# Sequence variants of a minibinder against Protein takeout

The target is Protein takeout from Reduviidae.

Target sequence: MSRADCYTLTICSLLFAVNIFTDETEASKLPKTWKICKKSDPNMNECLKEAVNMAVHELTQGGNPSLGVLSMDPLRMNTLSIKQGTGPVSINLDFTEIDVIGLKNFEVMNIRTDWKDMDIEGRVKSQLVLDGKYKIDGKVLVLPVTGEGHCRIIFDNIHTKAHKKLKETSKNGKRYYEVTGEEFEFDVDKVHLHFDNLFNGDKTLGDTTNAFINENWKEIFMELKPSISTIFGTLFKEISNRIFSKITVEELSPA

Starting binder sequence: MIEFTKKVLRFFSRKMQEAIDKIENTDDPDKLIEYASELELHTDFYNQGLELLKEQIEEERRK

Folding the sequences together gives this model.
Amino acid sequence: MSRADCYTLTICSLLFAVNIFTDETEASKLPKTWKICKKSDPNMNECLKEAVNMAVHELTQGGNPSLGVLSMDPLRMNTLSIKQGTGPVSINLDFTEIDVIGLKNFEVMNIRTDWKDMDIEGRVKSQLVLDGKYKIDGKVLVLPVTGEGHCRIIFDNIHTKAHKKLKETSKNGKRYYEVTGEEFEFDVDKVHLHFDNLFNGDKTLGDTTNAFINENWKEIFMELKPSISTIFGTLFKEISNRIFSKITVEELSPA
Amino acid sequence: MIEFTKKVLRFFSRKMQEAIDKIENTDDPDKLIEYASELELHTDFYNQGLELLKEQIEEERRK
């Protein structure tokens, strides 16, 4: 091997490094496993239903760090607070270190798109468990409710209608979608609740209160529902925008 | 609201009956005191529920 061969290998290494970096800076952040749907497809809604189901399932398998999305099953929330100050349920309910479990069973049942008005509406089925630490203080009608400890809440058969409003934005000459609003309407067939250490461990009051909350879960849940809807609407709007800020309009929905 | 209050009255009525049954089925003086205290607690909530129901009915009548 001559000196020219050494010089040639050195130059190739430098060119290879430049090409690698150049290719990496132009690489799409769109996962190759995601299904892409054309706006011109007459079956766009069915295609998008399949695409969203596949994408969500993959995101529950450890998230996608390049899109800024952490694992969604379990979805760890460090804090979550619900306040209800009027009506038959008047409580402050604070969760810390809570896991939301079961998003891997998330199922999009249908999607409807309106590209003229930039609206997407979907119907979703899910089943979730909340598991973690709680602090509650307040009352339900005549019954005071107070405690701090561990809790587990099971939501059987959640039926959700989600509505996203979109716009297009431009950044560095590239077009991106932005979610400007997300509204959730949902119902649940059954809620099962258990709160440890109600009333500092008073057995009679604690057992009575857990029984009361479980028997009257629907009335309590209906009062808290608007706050829950707002929290999750904001959360999924933020997750959507982390993804949309990294993938262009042309990549997500080609003509 | 009135229907929810009625449901709550049924809940505490059942809790009262459970405590009454426990009282009937023991001769242990310490258990009798415990179960009587449970009955008093549930009765107090039941009475508070009755007062709330009366207030709700009067409020509806003023409309």

All structures and effects described here are computed predictions rather than measurements, and real binding may differ.

## 1. V to T at position 8

The first variant swaps V to T at position 8 in the binder's first helix, where valine rests against target L141 and F212. The swap is predicted to boost binding, and this variant becomes the current lead. T8 retains only the contact with target F212, which binder F4 now also reaches. The benefit may come from a small adjustment of the neighboring packing.

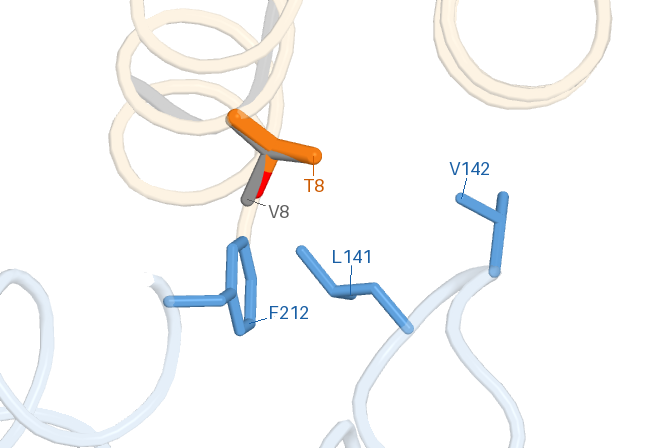
V to T at position 8, with the old side chain in gray, the new one in orange, and target L141, V142 and F212 in blue. The close-ups each come from a single predicted structure, whose polar contacts are dashed; the text goes by what most predictions agree on, which may be fewer bonds.

## 2. F to M at position 4

Binder F4, in the first helix, lies among target P88, V140, L141, F212, N216 and E219. With methionine in its place, predicted binding is weaker, so F4 stays. M4 misses target V140 and F212, and binder K7 loses its packing against target E219. A slender, flexible chain probably fills this site less well than an aromatic ring.

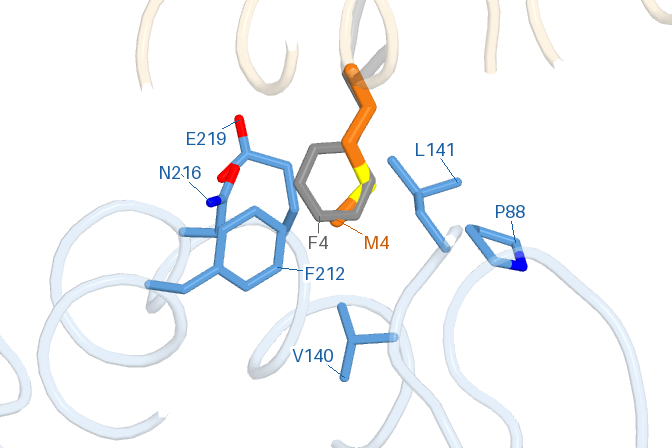
F to M at position 4, with target P88, V140, L141, F212, N216 and E219.

## 3. H to W at position 42

In the second helix, binder H42 sits against target T208. Swapping it to W is predicted to diminish binding greatly, and the current lead stands. W42 touches target L143 as well as T208, while binder F12 and K15 gain target V142 and T208, respectively. However, binder F4, F11 and F45 lose target F212, A211 and L205, respectively. In these surroundings, the larger ring appears to unsettle the existing packing.

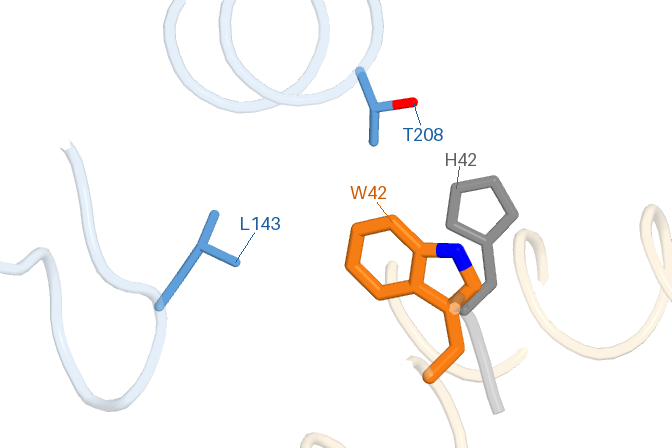
H to W at position 42, with target L143 and T208.

## 4. E to Q at position 38

This variant swaps E to Q at position 38, where the second helix only grazes target T204. Predicted binding is essentially unchanged, and the swap is not kept. Q38 lies against target T204 and forms a hydrogen bond with it, perhaps gaining little over bonding to water.

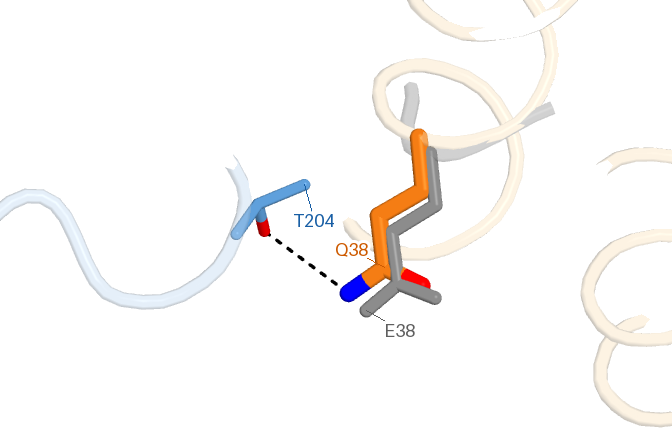
E to Q at position 38, beside target T204.

## 5. F to Y at position 4 and E to D at position 38

Tyrosine replaces binder F4, which contacts target P88, V140, L141, F212, N216 and E219, and aspartate replaces binder E38, which brushes target T204. Predicted binding is much weaker, and both swaps are dropped. D38 forms a hydrogen bond with target T204, but Y4 loses target V140, F212 and N216, and binder F11 loses target T208. The tyrosine hydroxyl may fit poorly, although neither swap is isolated here.

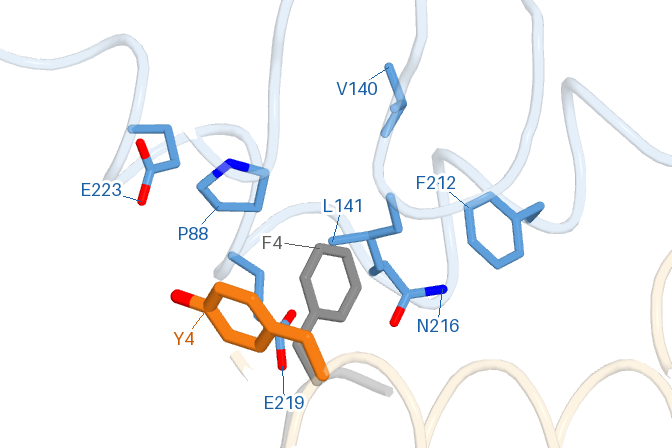
F to Y at position 4, among target residues including V140, L141, F212 and N216.

## 6. K to H at position 15 and H to L at position 42

Binder K15, in the first helix and scarcely reaching target A211, becomes histidine, while binder H42, against target T208, becomes leucine. The pair is predicted to diminish binding and is not carried forward. H15 remains marginal at target A211, and L42 only skims target T208, although binder F12 gains target V142. Looser packing at position 42 or loss of charge at position 15 could be responsible.

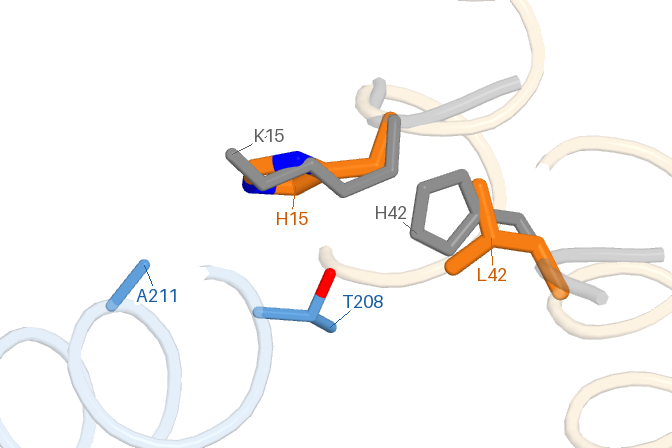
H to L at position 42 and K to H at position 15, with target T208 and A211.

## 7. F to W at position 4

Here tryptophan replaces binder F4 amid target P88, V140, L141, F212, N216 and E219. Predicted binding is stronger, making this variant, with T8 and W4, the current lead. W4 gives up target F212 but keeps the other partners, adds target V89 and I220, and forms a hydrogen bond with target N216. The indole probably suits this partly polar site by combining a broad nonpolar face with an NH donor.

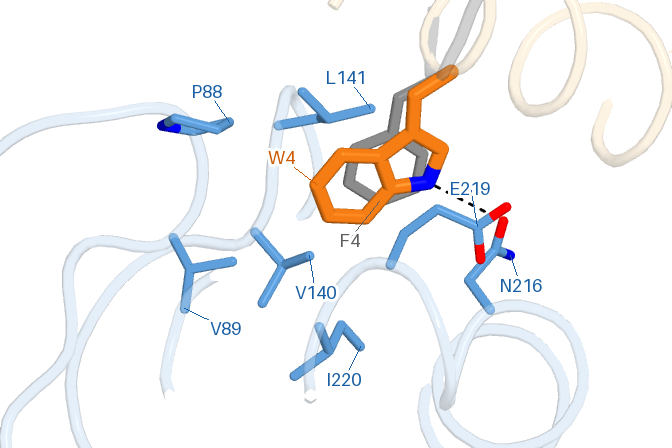
F to W at position 4, with target P88, V89, V140, L141, N216, E219 and I220.

## 8. W to F at position 4 and G to W at position 49

Binder W4, bonded to target N216 and packed among residues including target P88, V89 and I220, reverts to phenylalanine. In the second helix, binder G49, which hardly meets target V142, becomes tryptophan. Together the swaps are predicted to diminish binding, and neither is kept.

W49 reaches target L141, V142, L143 and F212, and binder M1, K7 and L41 gain contacts. However, F4 lacks the hydrogen bond and misses target P88, V89 and I220, while binder F12, F45 and Q48 lose packing. The reversion probably contributes, given variant 7, and W49 may displace its neighbors.

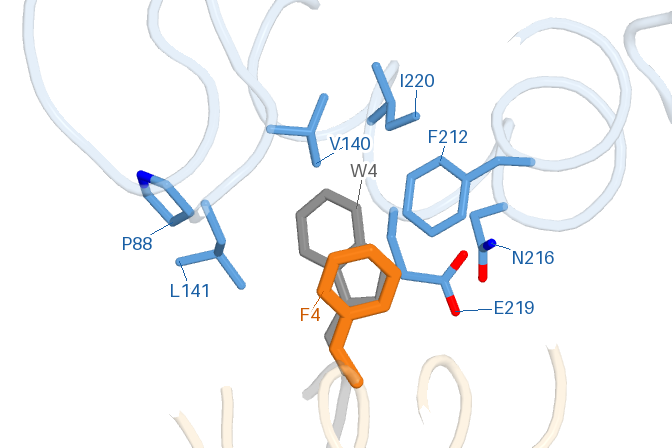
W to F at position 4, among target residues including P88, F212, N216 and I220.

## 9. L to M at position 41

Binder L41, in the second helix, leans on target L205. Swapping it to M leaves predicted binding about the same, so leucine remains. M41 touches both target T204 and L205, suggesting that extra reach here is worth little.

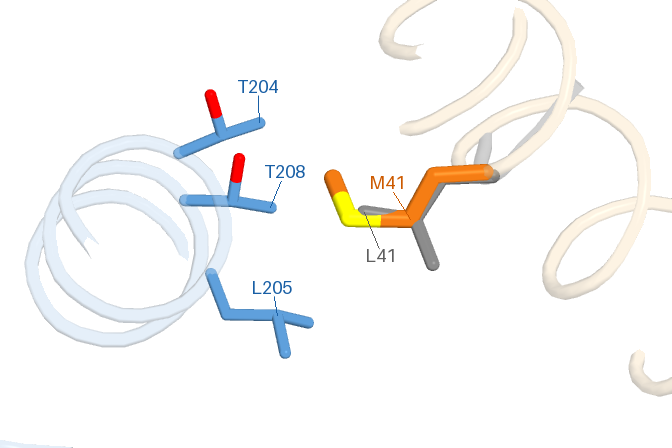
L to M at position 41, with target T204, L205 and T208.

## 10. F to W at position 12 and H to W at position 42

Tryptophans replace binder F12, which meets target F212 from the first helix, and binder H42, which meets target T208 from the second. The combination is predicted to boost binding, and both join T8 and W4 in the current lead.

W12 spans target L143, T208 and F212, and W42 covers target T204, L205 and T208. Binder K15 gains target T208, while binder F45 loses target L205. In variant 3, W42 was strongly unfavorable and touched target L143. W12 may now occupy that space and steer W42 toward a better fit. This remains an inference, since W12 is not tested alone and position 4 also differs between those variants.

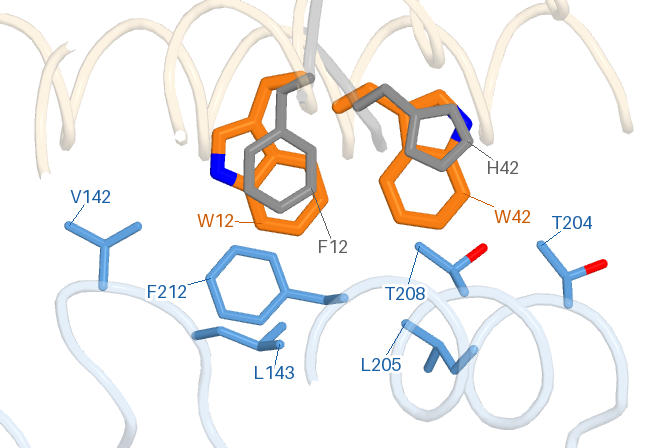
F to W at position 12 and H to W at position 42, with target V142, L143, T204, L205, T208 and F212.

## 11. K to Y at position 7 and F to M at position 11

In the first helix, binder K7 forms a salt bridge with target E219 and a hydrogen bond to the backbone of target E215. Binder F11 lies across target T208, A211, F212 and E215. When they become tyrosine and methionine, respectively, predicted binding is far weaker, and the current lead is retained. The variant cannot be placed reliably on the target, so its contacts are unknown. Loss of the charge, the central ring or both may be responsible.

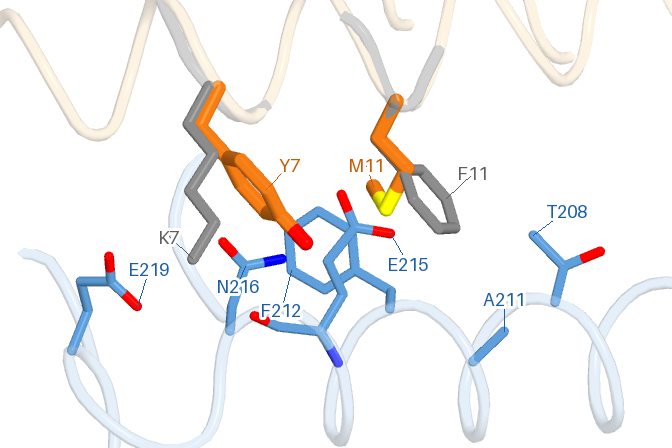
K to Y at position 7 and F to M at position 11, overlaid on the current lead's pose, with target residues including F212, E215 and E219.

## 12. L to P at position 41

Proline replaces binder L41, the neighbor of target L205. There is no appreciable change in predicted binding, and the swap is not adopted. P41 makes no consistent target contact, which suggests, as in variant 9, that this side chain contributes little. The contacts do not explain why the helix tolerates proline.

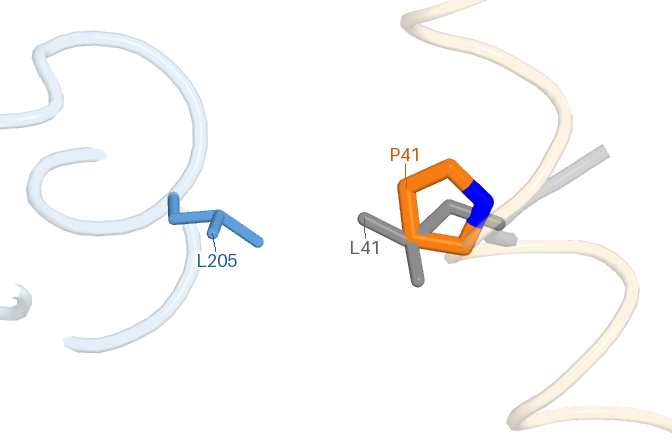
L to P at position 41, with target L205.

## 13. L to M at position 52

This variant swaps L to M at position 52, where the second helix touches target L141. Predicted binding stays comparable, and the current lead keeps leucine. M52 contacts target V142 as well as L141, but its greater flexibility may offset the added packing.

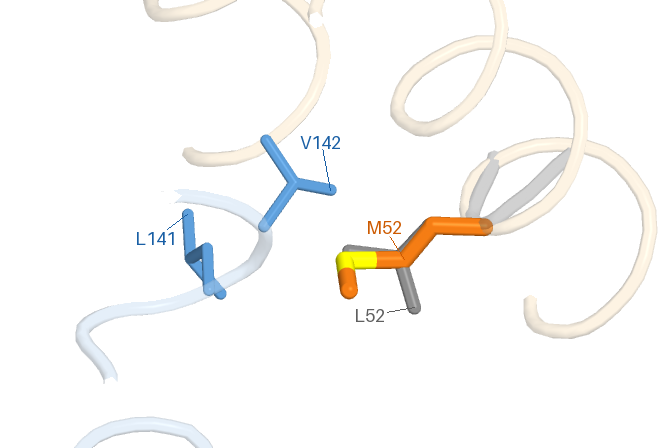
L to M at position 52, with target L141 and V142.

## 14. K to D at position 15

Binder K15 rests against target T208 in the current lead. Its swap to D is predicted to diminish binding sharply and is discarded. No dependable bound arrangement emerges. Aspartate is short and less favorable in helices, and its negative charge may be repelled by an acidic target helix bearing E215 and E219.

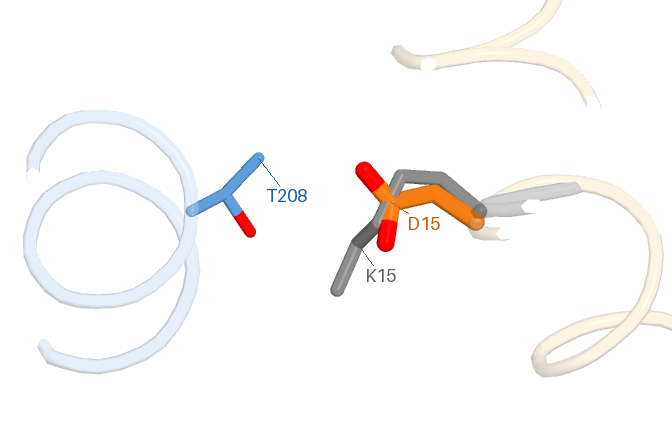
K to D at position 15, overlaid on the current lead's pose, with target T208.

## 15. K to P at position 7

Proline takes the place of binder K7, which pairs with target E219 and bonds to the backbone of target E215. Predicted binding is much weaker, so lysine stays. P7 only brushes target N216 and E219, and binder W4 loses both its hydrogen bond and its packing with target N216. Besides removing the charge, proline probably distorts the helix that positions W4.

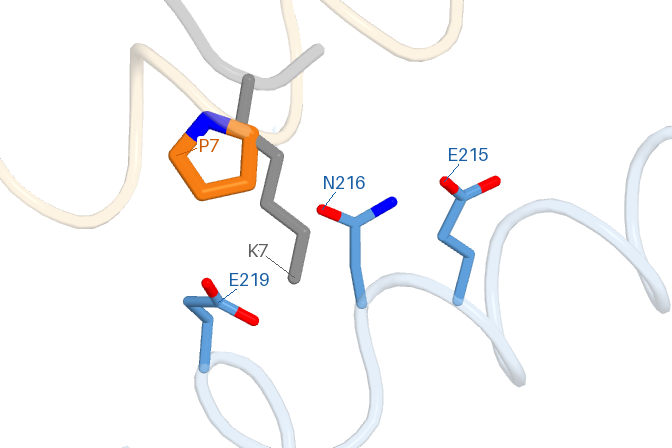
K to P at position 7, with target E215, N216 and E219.

## 16. W to F at position 12 and F to P at position 45

Binder W12, against target L143, T208 and F212, returns to phenylalanine. Binder F45, which covers target V142, L143 and P144 from the second helix, becomes proline. These swaps are predicted to diminish binding substantially, and both are set aside. F12 keeps only target L143, P45 scarcely reaches target V142, and binder W42 and L52 lose target T204 and L141, respectively. Reduced aromatic surface and helix distortion are both plausible causes.

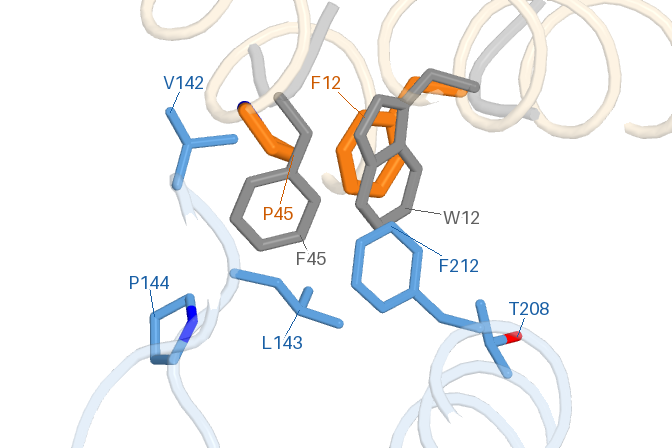
W to F at position 12 and F to P at position 45, with target V142, L143, P144, T208 and F212.

## 17. R to K at position 14 and L to F at position 52

Lysine replaces binder R14, which forms a salt bridge from the first helix to target E215, and phenylalanine replaces binder L52 beside target L141. The result is weaker predicted binding, and neither swap is kept. K14 has no persistent target contact, while F52 still meets only target L141. Loss of the salt bridge is the likelier cause, though the two effects are not separated.

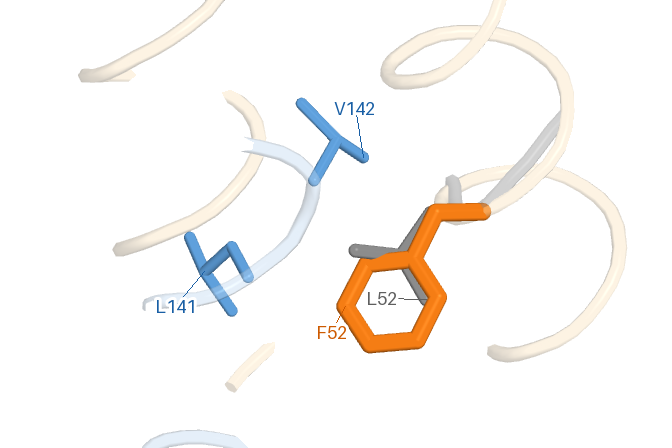
L to F at position 52, with target L141 and V142.

## Final design and target preferences

The best design is variant 10, whose predicted binding is much stronger than that of the starting binder and whose interface is modelled with confidence. It carries F to W at position 4, V to T at position 8, F to W at position 12 and H to W at position 42.

Final binder sequence: MIEWTKKTLRFWSRKMQEAIDKIENTDDPDKLIEYASELELWTDFYNQGLELLKEQIEEERRK

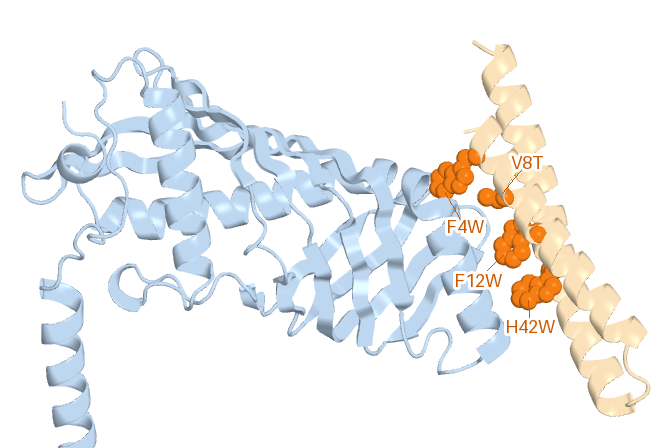
The whole final complex, with the target in pale blue, the binder in pale orange and side chains that differ from the start as orange spheres.

The predictions favor a broad aromatic face spanning target residues 140 to 144 and the helical surface from target T204 to I220. Binder position 4 does best with tryptophan, which offers both packing and a hydrogen bond, and position 8 prefers threonine to valine. Tryptophans at positions 12 and 42 are favored as a pair around target T208. Binder F11 and F45 complete this face, although each is swapped only alongside another residue.

Beside the aromatic face, the predictions favor long, positively charged side chains: binder K7 against target E219, binder R14 against target E215, and binder K15 against target T208. Added contacts from positions 38, 41 and 52 bring no clear gain. The predictions argue against methionine at position 4, proline at position 7, aspartate at position 15 and tryptophan at position 42 without its partner at position 12. Overall, they favor added bulk where it complements the surrounding packing and preserves the charged contacts.